# Designing a helical minibinder against an ABM domain-containing protein

The starting design was a 77-residue minibinder that laid two helices against an ABM domain-containing protein from Methanomicrobiales.

Target sequence: MPGIPDTPPRTRSPWPGRCSLEILVMPTIAPLAHIVTLTIRVRPAFIDRMRVIAHELLVSSRKEDGCIIYLTAESTETGGLFLITSVWRDQQAYETHRYSPYVRAFESQIAPEVLHGAASSKTWRNLG

Starting design: SLEERAASLLRELSGFDGGFDSLPEQLKEAYREMRGPEPEEAARRYRSLGRQMASLGRRYDRILQRRFEVHALIAAR

The predicted pose of the binder on its target:
Amino acid sequence: MPGIPDTPPRTRSPWPGRCSLEILVMPTIAPLAHIVTLTIRVRPAFIDRMRVIAHELLVSSRKEDGCIIYLTAESTETGGLFLITSVWRDQQAYETHRYSPYVRAFESQIAPEVLHGAASSKTWRNLG
Amino acid sequence: SLEERAASLLRELSGFDGGFDSLPEQLKEAYREMRGPEPEEAARRYRSLGRQMASLGRRYDRILQRRFEVHALIAAR
Repeated sequence: MPGIPDTPPRTRSPWPGRCSLEILVMPTIAPLAHIVTLTIRVRPAFIDRMRVIAHELLVSSRKEDGCIIYLTAESTETGGLFLITSVWRDQQAYETHRYSPYVRAFESQIAPEVLHGAASSKTWRNLG
Repeated sequence: SLEERAASLLRELSGFDGGFDSLPEQLKEAYREMRGPEPEEAARRYRSLGRQMASLGRRYDRILQRRFEVHALIAAR
């Protein structure tokens, strides 16, 4: 069983098994995981470029050690509507990403002249 | 003019590059140090750097929003 702390001898417990600390460090989504959704609608003329930019953003984002999940999707119902869903180790990992040079460059490409309406960013509490 | 305001706001945004370029490496190092010999000190540094990033980000986002507003006015002309 993997764990962050060392595995000491287990003779102190009257019950067989590992201490609860080792169980609590299982590598899934961390309790402090920071979950973000971004919706962006772009003008029809920018849709093909948005597909390219979104893929580049996904590739770069997944390289960050704080990125747990990064998904990009295009709406099947609304033309030019994109969804980016991401999960980060904690808020600091998300903000490291959010304000990185490559994300700031992405924002400049989708800023006022390409948007069809407002972009929307939402954060979510991890419920497991 | 609105164009001069937009240019001024863009210059303000570029003033954040130093902090946004240096803080991520410090955060990464502090996070690694949490598994090192002084984990409580490393955790305090990680949280302190996180607060610095959050504060810087809030100031940046406020200016970015004003830039969007100026560009919306330009587009409405």

On the binder's first helix, D17 and D21 formed salt bridges with target R104, while F20, P24, L27 and Y31 lined the interface. The second helix stretched from Y46, beside target R89 and D90, past the target's Y99 to H71, against target P112. All structures and binding effects here were computed, and none has been checked by experiment.

Each candidate was compared with the parent sequence, the best design up to that point.

## M53->K

Binder M53, on the second helix, rested against target E95 and Y99. With lysine there, the predicted effect was strongly negative. K53 touched E95 and T96 but formed no salt bridge, and binder Y46 lost its hydrogen bond to target R89. The site may have been too enclosed for an unpaired charge.

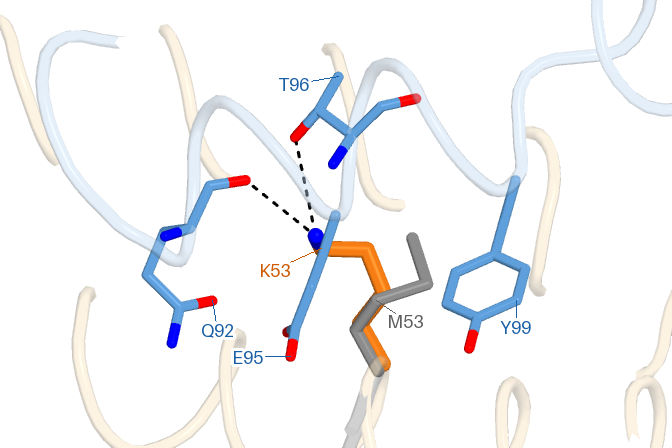
M53->K near target Q92, E95, T96 and Y99, with the old side chain gray, the new one orange and target residues blue. The close-ups each come from a single predicted structure, whose polar contacts are dashed; a bond that most other predictions lack is treated as absent in the text.

## Y60->R

Further along that helix, Y60 lay against target Y99 and R104. The arginine candidate was a poorer predicted binder. R60 kept those contacts and paired with target E107, but it also came close to target R98. Repulsion between like charges may have outweighed the new salt bridge.

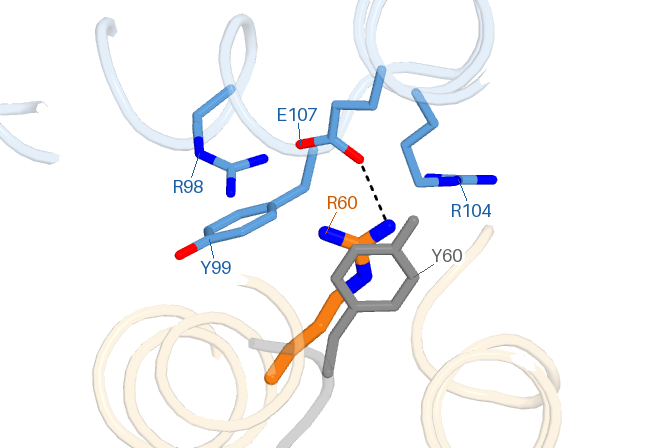
Y60->R among target R98, Y99, R104 and E107.

## D61->W

Its neighbor D61 formed a salt bridge with target R98 and a hydrogen bond with Y99. Tryptophan made a much poorer predicted binder, with no reliable placement on the target. A bulky, neutral ring presumably could not replace a small acid's polar bonds.

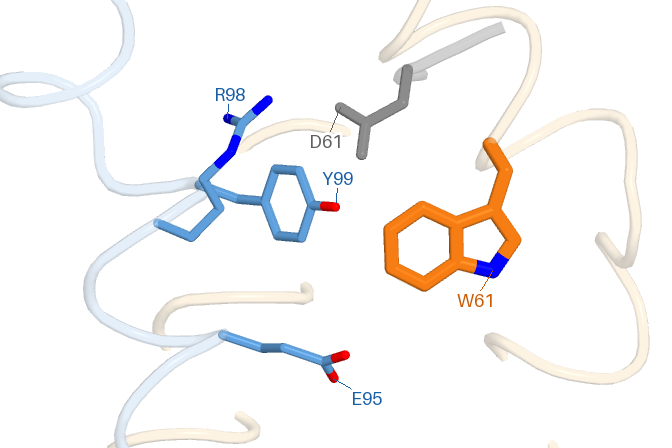
D61->W laid onto the parent's pose, with target E95, R98 and Y99.

## Y31->F/F68->R

These substitutions lay at opposite ends of the interface, where Y31 touched target R89 and F68 touched target A111. Their joint predicted effect was negative. F31 still met R89, but R68 found no stable partner. Losing a nonpolar contact at 68 could explain this, though neither change was tried alone.

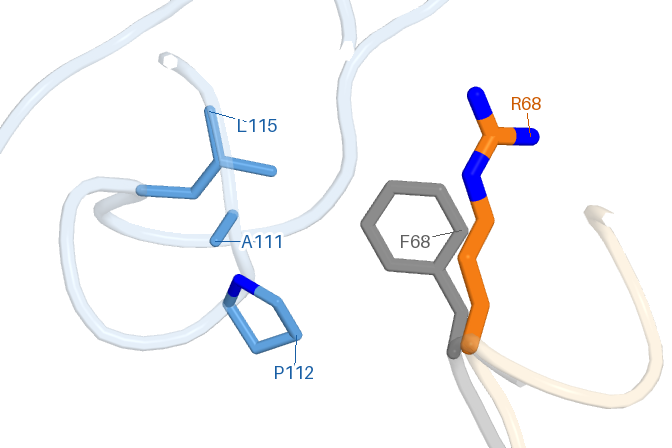
F68->R near target A111, P112 and L115.

## Y46->F/Y60->F

Here two tyrosines lost their hydroxyls. Y46 had hydrogen-bonded to target R89 and D90, and Y60 had rested on target Y99 and R104. The candidate was a far poorer predicted binder, and its position was uncertain. One or both hydroxyls probably helped seat the helix.

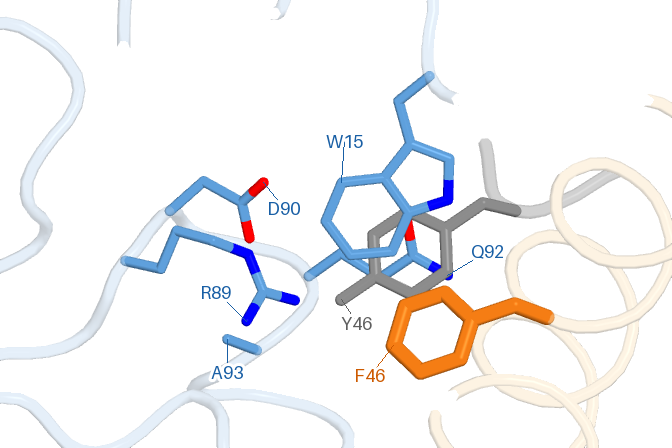
Y46->F with target W15, R89, D90, Q92 and A93.

## Y46->L

Besides making those hydrogen bonds, Y46 leaned on target D90 and Q92. The predicted effect of leucine was sharply negative, and no dependable binding arrangement emerged. A shorter, nonpolar side chain likely had little to offer this polar patch.

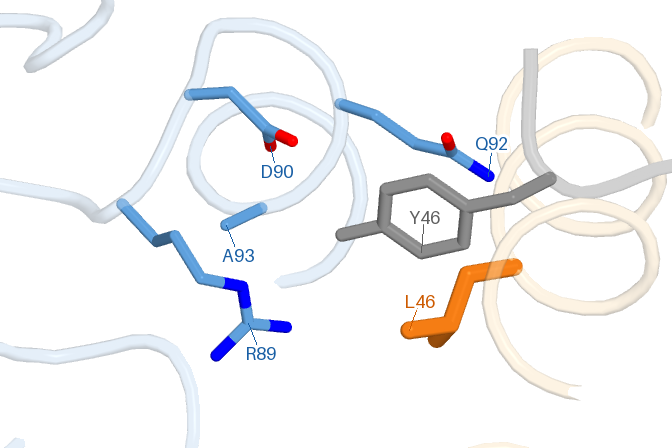
Y46->L beside target R89, D90, Q92 and A93.

## Y46->Q

Glutamine put a polar amide in place of the same tyrosine, beside target R89, D90 and Q92. This was a much poorer predicted binder, again without a trustworthy pose. Hydrogen-bonding ability alone seemed insufficient, perhaps because reach and shape also mattered.

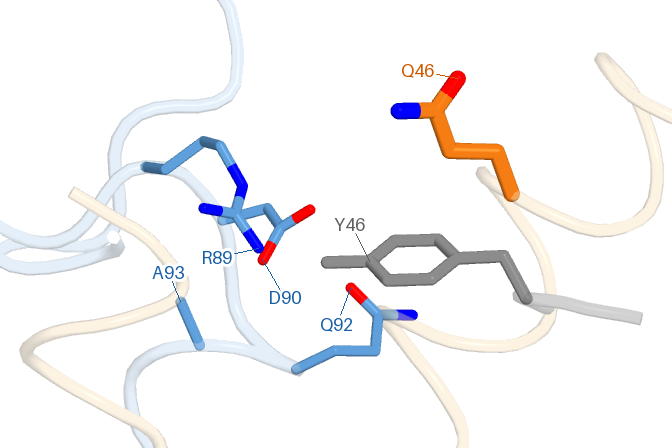
Y46->Q laid onto the parent's pose, with target R89, D90, Q92 and A93.

## Y31->R

On the first helix, Y31 lay against target R89. With arginine, the predicted effect was positive, and this candidate became the parent sequence. R31 stayed against R89 despite their like charges and added a salt bridge to target D65. A long, charged side chain plausibly suited these charged loops better than a ring, even though binder Y46 lost its bond to R89 and binder F68 left target A111.

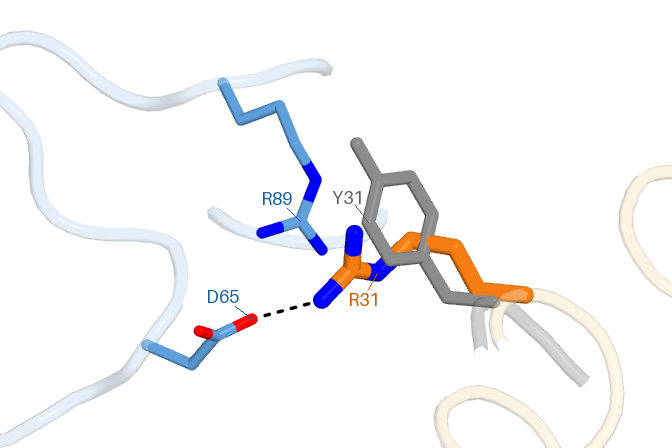
Y31->R with target D65 and R89.

## D17->Q/L27->Y

Also on the first helix, D17 paired with target R104 and L27 touched target Q92. Changing both gave a poorer predicted binder. Y27 maintained the Q92 contact, whereas Q17 only grazed R104. The missing salt bridge was a likely cost, although the larger residue at 27 may have contributed.

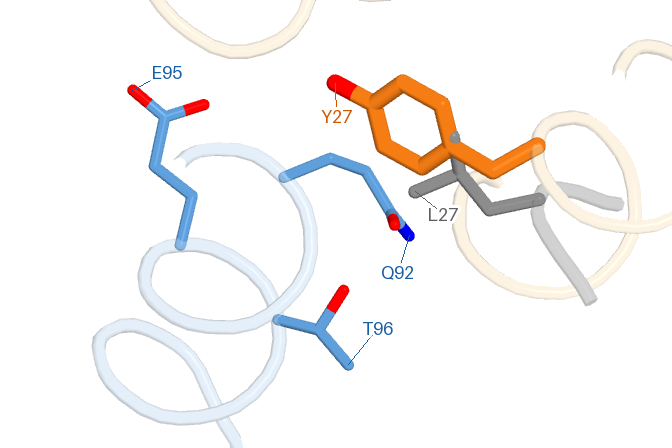
L27->Y near target Q92, E95 and T96.

## D17->Y/G57->K

This candidate replaced D17, the partner of target R104, and G57, which just brushed target Y99 from the second helix. The predicted effect was strongly negative. Y17 lay against R104, and K57 touched Y99 and paired with target E95, but the binder shifted and its R31 lost target D65. Added bulk or the lost acid may have unseated it.

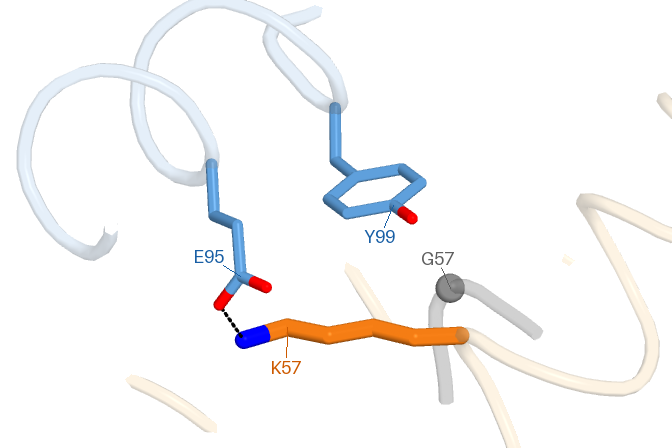
G57->K beside target E95 and Y99.

## Y46->W

In the current parent, Y46 hydrogen-bonded to target D90 and touched Q92. Tryptophan produced a far poorer predicted binder. W46 bonded to Q92 instead, and binder R31 lost both target D65 and R89. The wider ring apparently disturbed this whole end of the interface.

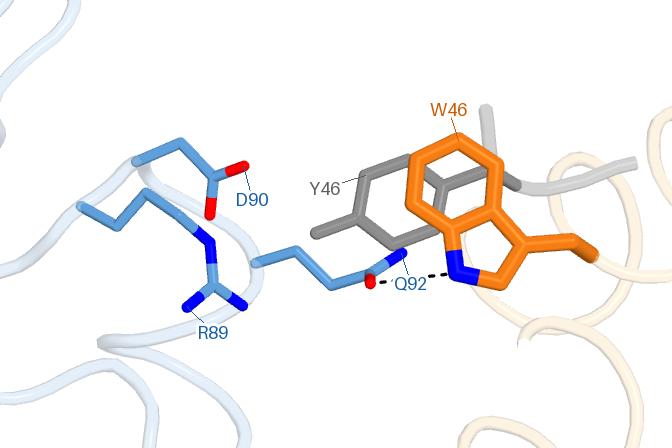
Y46->W with target R89, D90 and Q92.

## R31->E/A72->R

R31 bridged to target D65 beside R89, while A72, on the second helix, skimmed target P112. The predicted effect was roughly neutral, and the parent was retained. E31 scarcely reached R89, and R72 had no consistent contact. New interactions elsewhere, including a hydrogen bond from binder R67 to the backbone of target S108, may have compensated. The D65 salt bridge thus appeared dispensable in this combination.

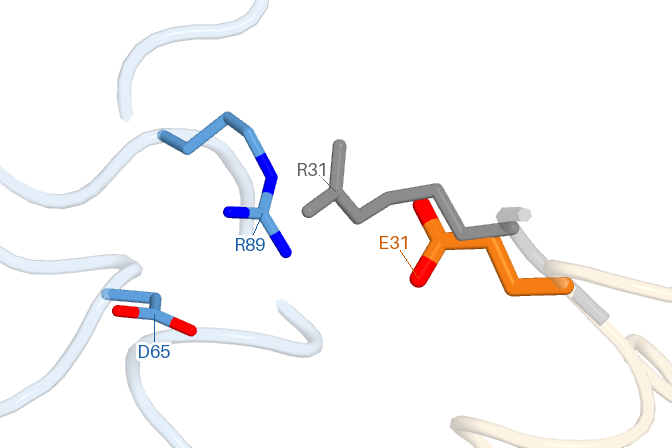
R31->E near target D65 and R89.

## Y60->F/L64->I

Y60 rested on target Y99 and R104, and L64, one turn along, lightly touched target R98 and E107. Together the substitutions had a large negative predicted effect. F60 preserved the ring contacts and I64 met E107, so the contacts explained little. Both candidates containing F60 had fared badly, casting suspicion on the missing hydroxyl, but each carried a second change.

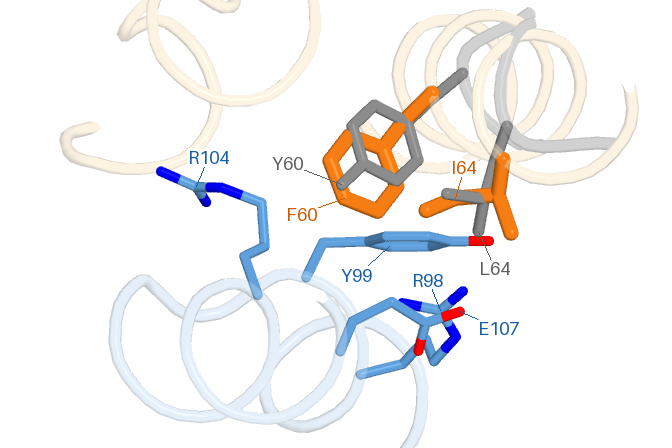
Y60->F/L64->I among target R98, Y99, R104 and E107.

## R31->K/Y46->R

These substitutions altered R31, against target D65 and R89, and Y46, against target D90 and Q92. The candidate was about as good a predicted binder as the parent, which stayed in place. K31 hydrogen-bonded to Q92, which R46 hardly reached, and binder R67 bonded to the backbone of target S108. Such rearrangements may explain why losing Y46 was tolerated here.

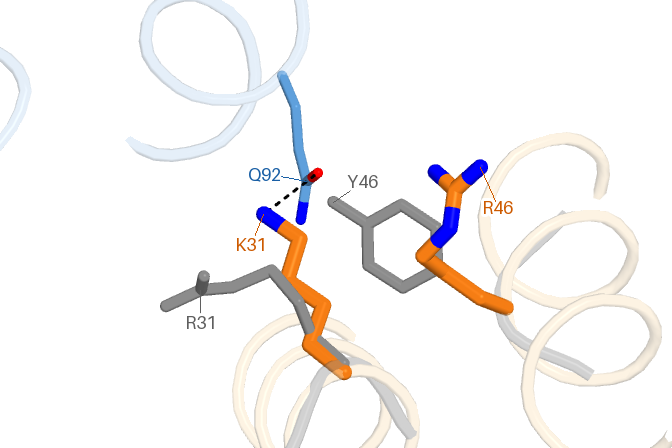
R31->K/Y46->R with target Q92, the old binder laid onto the new pose.

## P24->R/M53->Q

P24, on the first helix, touched target T96, and M53 rested against target E95. This candidate was a better predicted binder and became the parent sequence. R24 formed a salt bridge with target E64 and a hydrogen bond to the backbone of T96. Q53 kept the E95 contact and also bonded to T96, while binder Y46 traded its bond with target D90 for bonds with R89 and Q92. Polar bonding around T96 probably helped, but neither substitution could be credited alone.

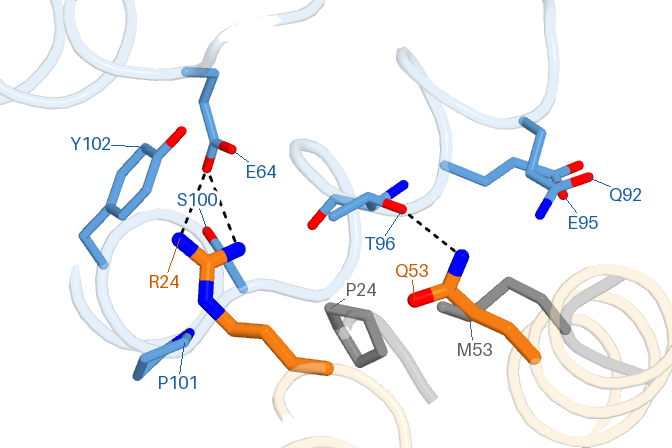
P24->R/M53->Q with target E64, Q92, E95, T96, S100, P101 and Y102.

## D61->E

D61 still held target R98 and Y99. Lengthening it to glutamate had an essentially neutral predicted effect, so aspartate remained. E61 reproduced the salt bridge and the hydrogen bond, suggesting that the acidic group mattered more than its exact reach.

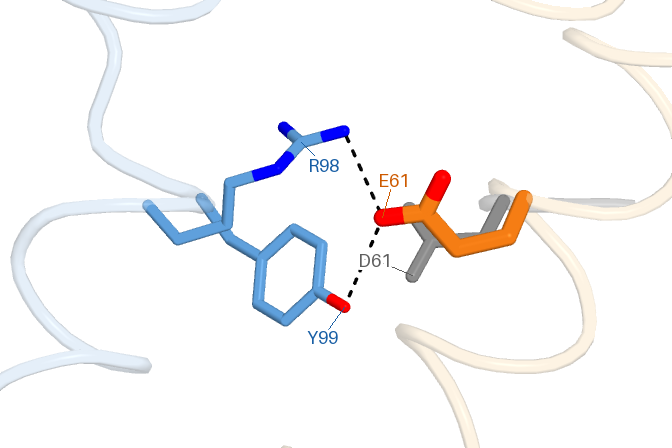
D61->E with target R98 and Y99.

## F20->L/I63->V

F20 lay against target Y99 and R104, whereas I63, on the second helix, had no lasting target contact. The candidate was a comparable predicted binder and was not carried forward. L20 touched the same residues, and V63 remained uninvolved. Nonpolar bulk at 20 seemed sufficient without an aromatic ring.

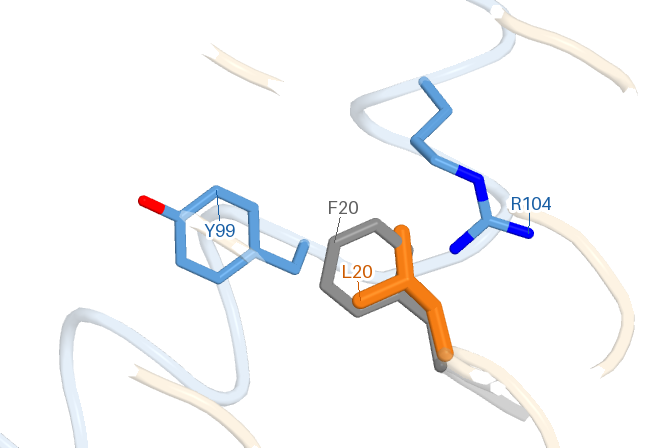
F20->L against target Y99 and R104.

## The resulting design

The best design overall carried P24->R/Y31->R/M53->Q. It was a far better predicted binder than the starting design, and its interface was modelled with confidence.

Final sequence: SLEERAASLLRELSGFDGGFDSLREQLKEARREMRGPEPEEAARRYRSLGRQQASLGRRYDRILQRRFEVHALIAAR

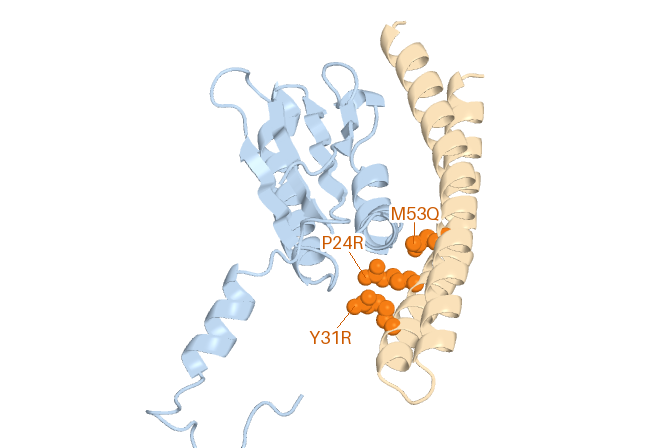
The final complex, with the target pale blue, the binder pale orange and the side chains that differ from the start as orange spheres.

## What this target wanted from a binder

Around target R98, Y99 and R104, the predictions favored acids flanking a close-fitting core. Binder D17 and D21 paired with R104, and either aspartate or glutamate at 61 served R98 and Y99. Position 20 accepted phenylalanine or leucine. Position 60 did best as tyrosine, which in the final design also hydrogen-bonded to target E107.

Toward the target's loops, the predictions favored polar side chains with reach: arginine at 31 for D65, and arginine at 24 for E64 together with glutamine at 53 for T96. Other charged residues at 31 were tolerated in paired substitutions. Tyrosine was the safest choice at 46, where every lone replacement was strongly unfavorable. At the opposite end, binder R67 bonded to the backbone of target E107, and F68 and H71 covered target P112.

The changes to avoid were lysine at 53, arginine at 60 and tryptophan at 61. Paired substitutions also argued, less directly, against removing the acid at 17, the hydroxyl at 60 or the ring at 68, or adding bulk at 57. A new salt bridge alone did not ensure a better predicted binder, and appeared most useful when the neighboring charges and the seating of both helices could accommodate it.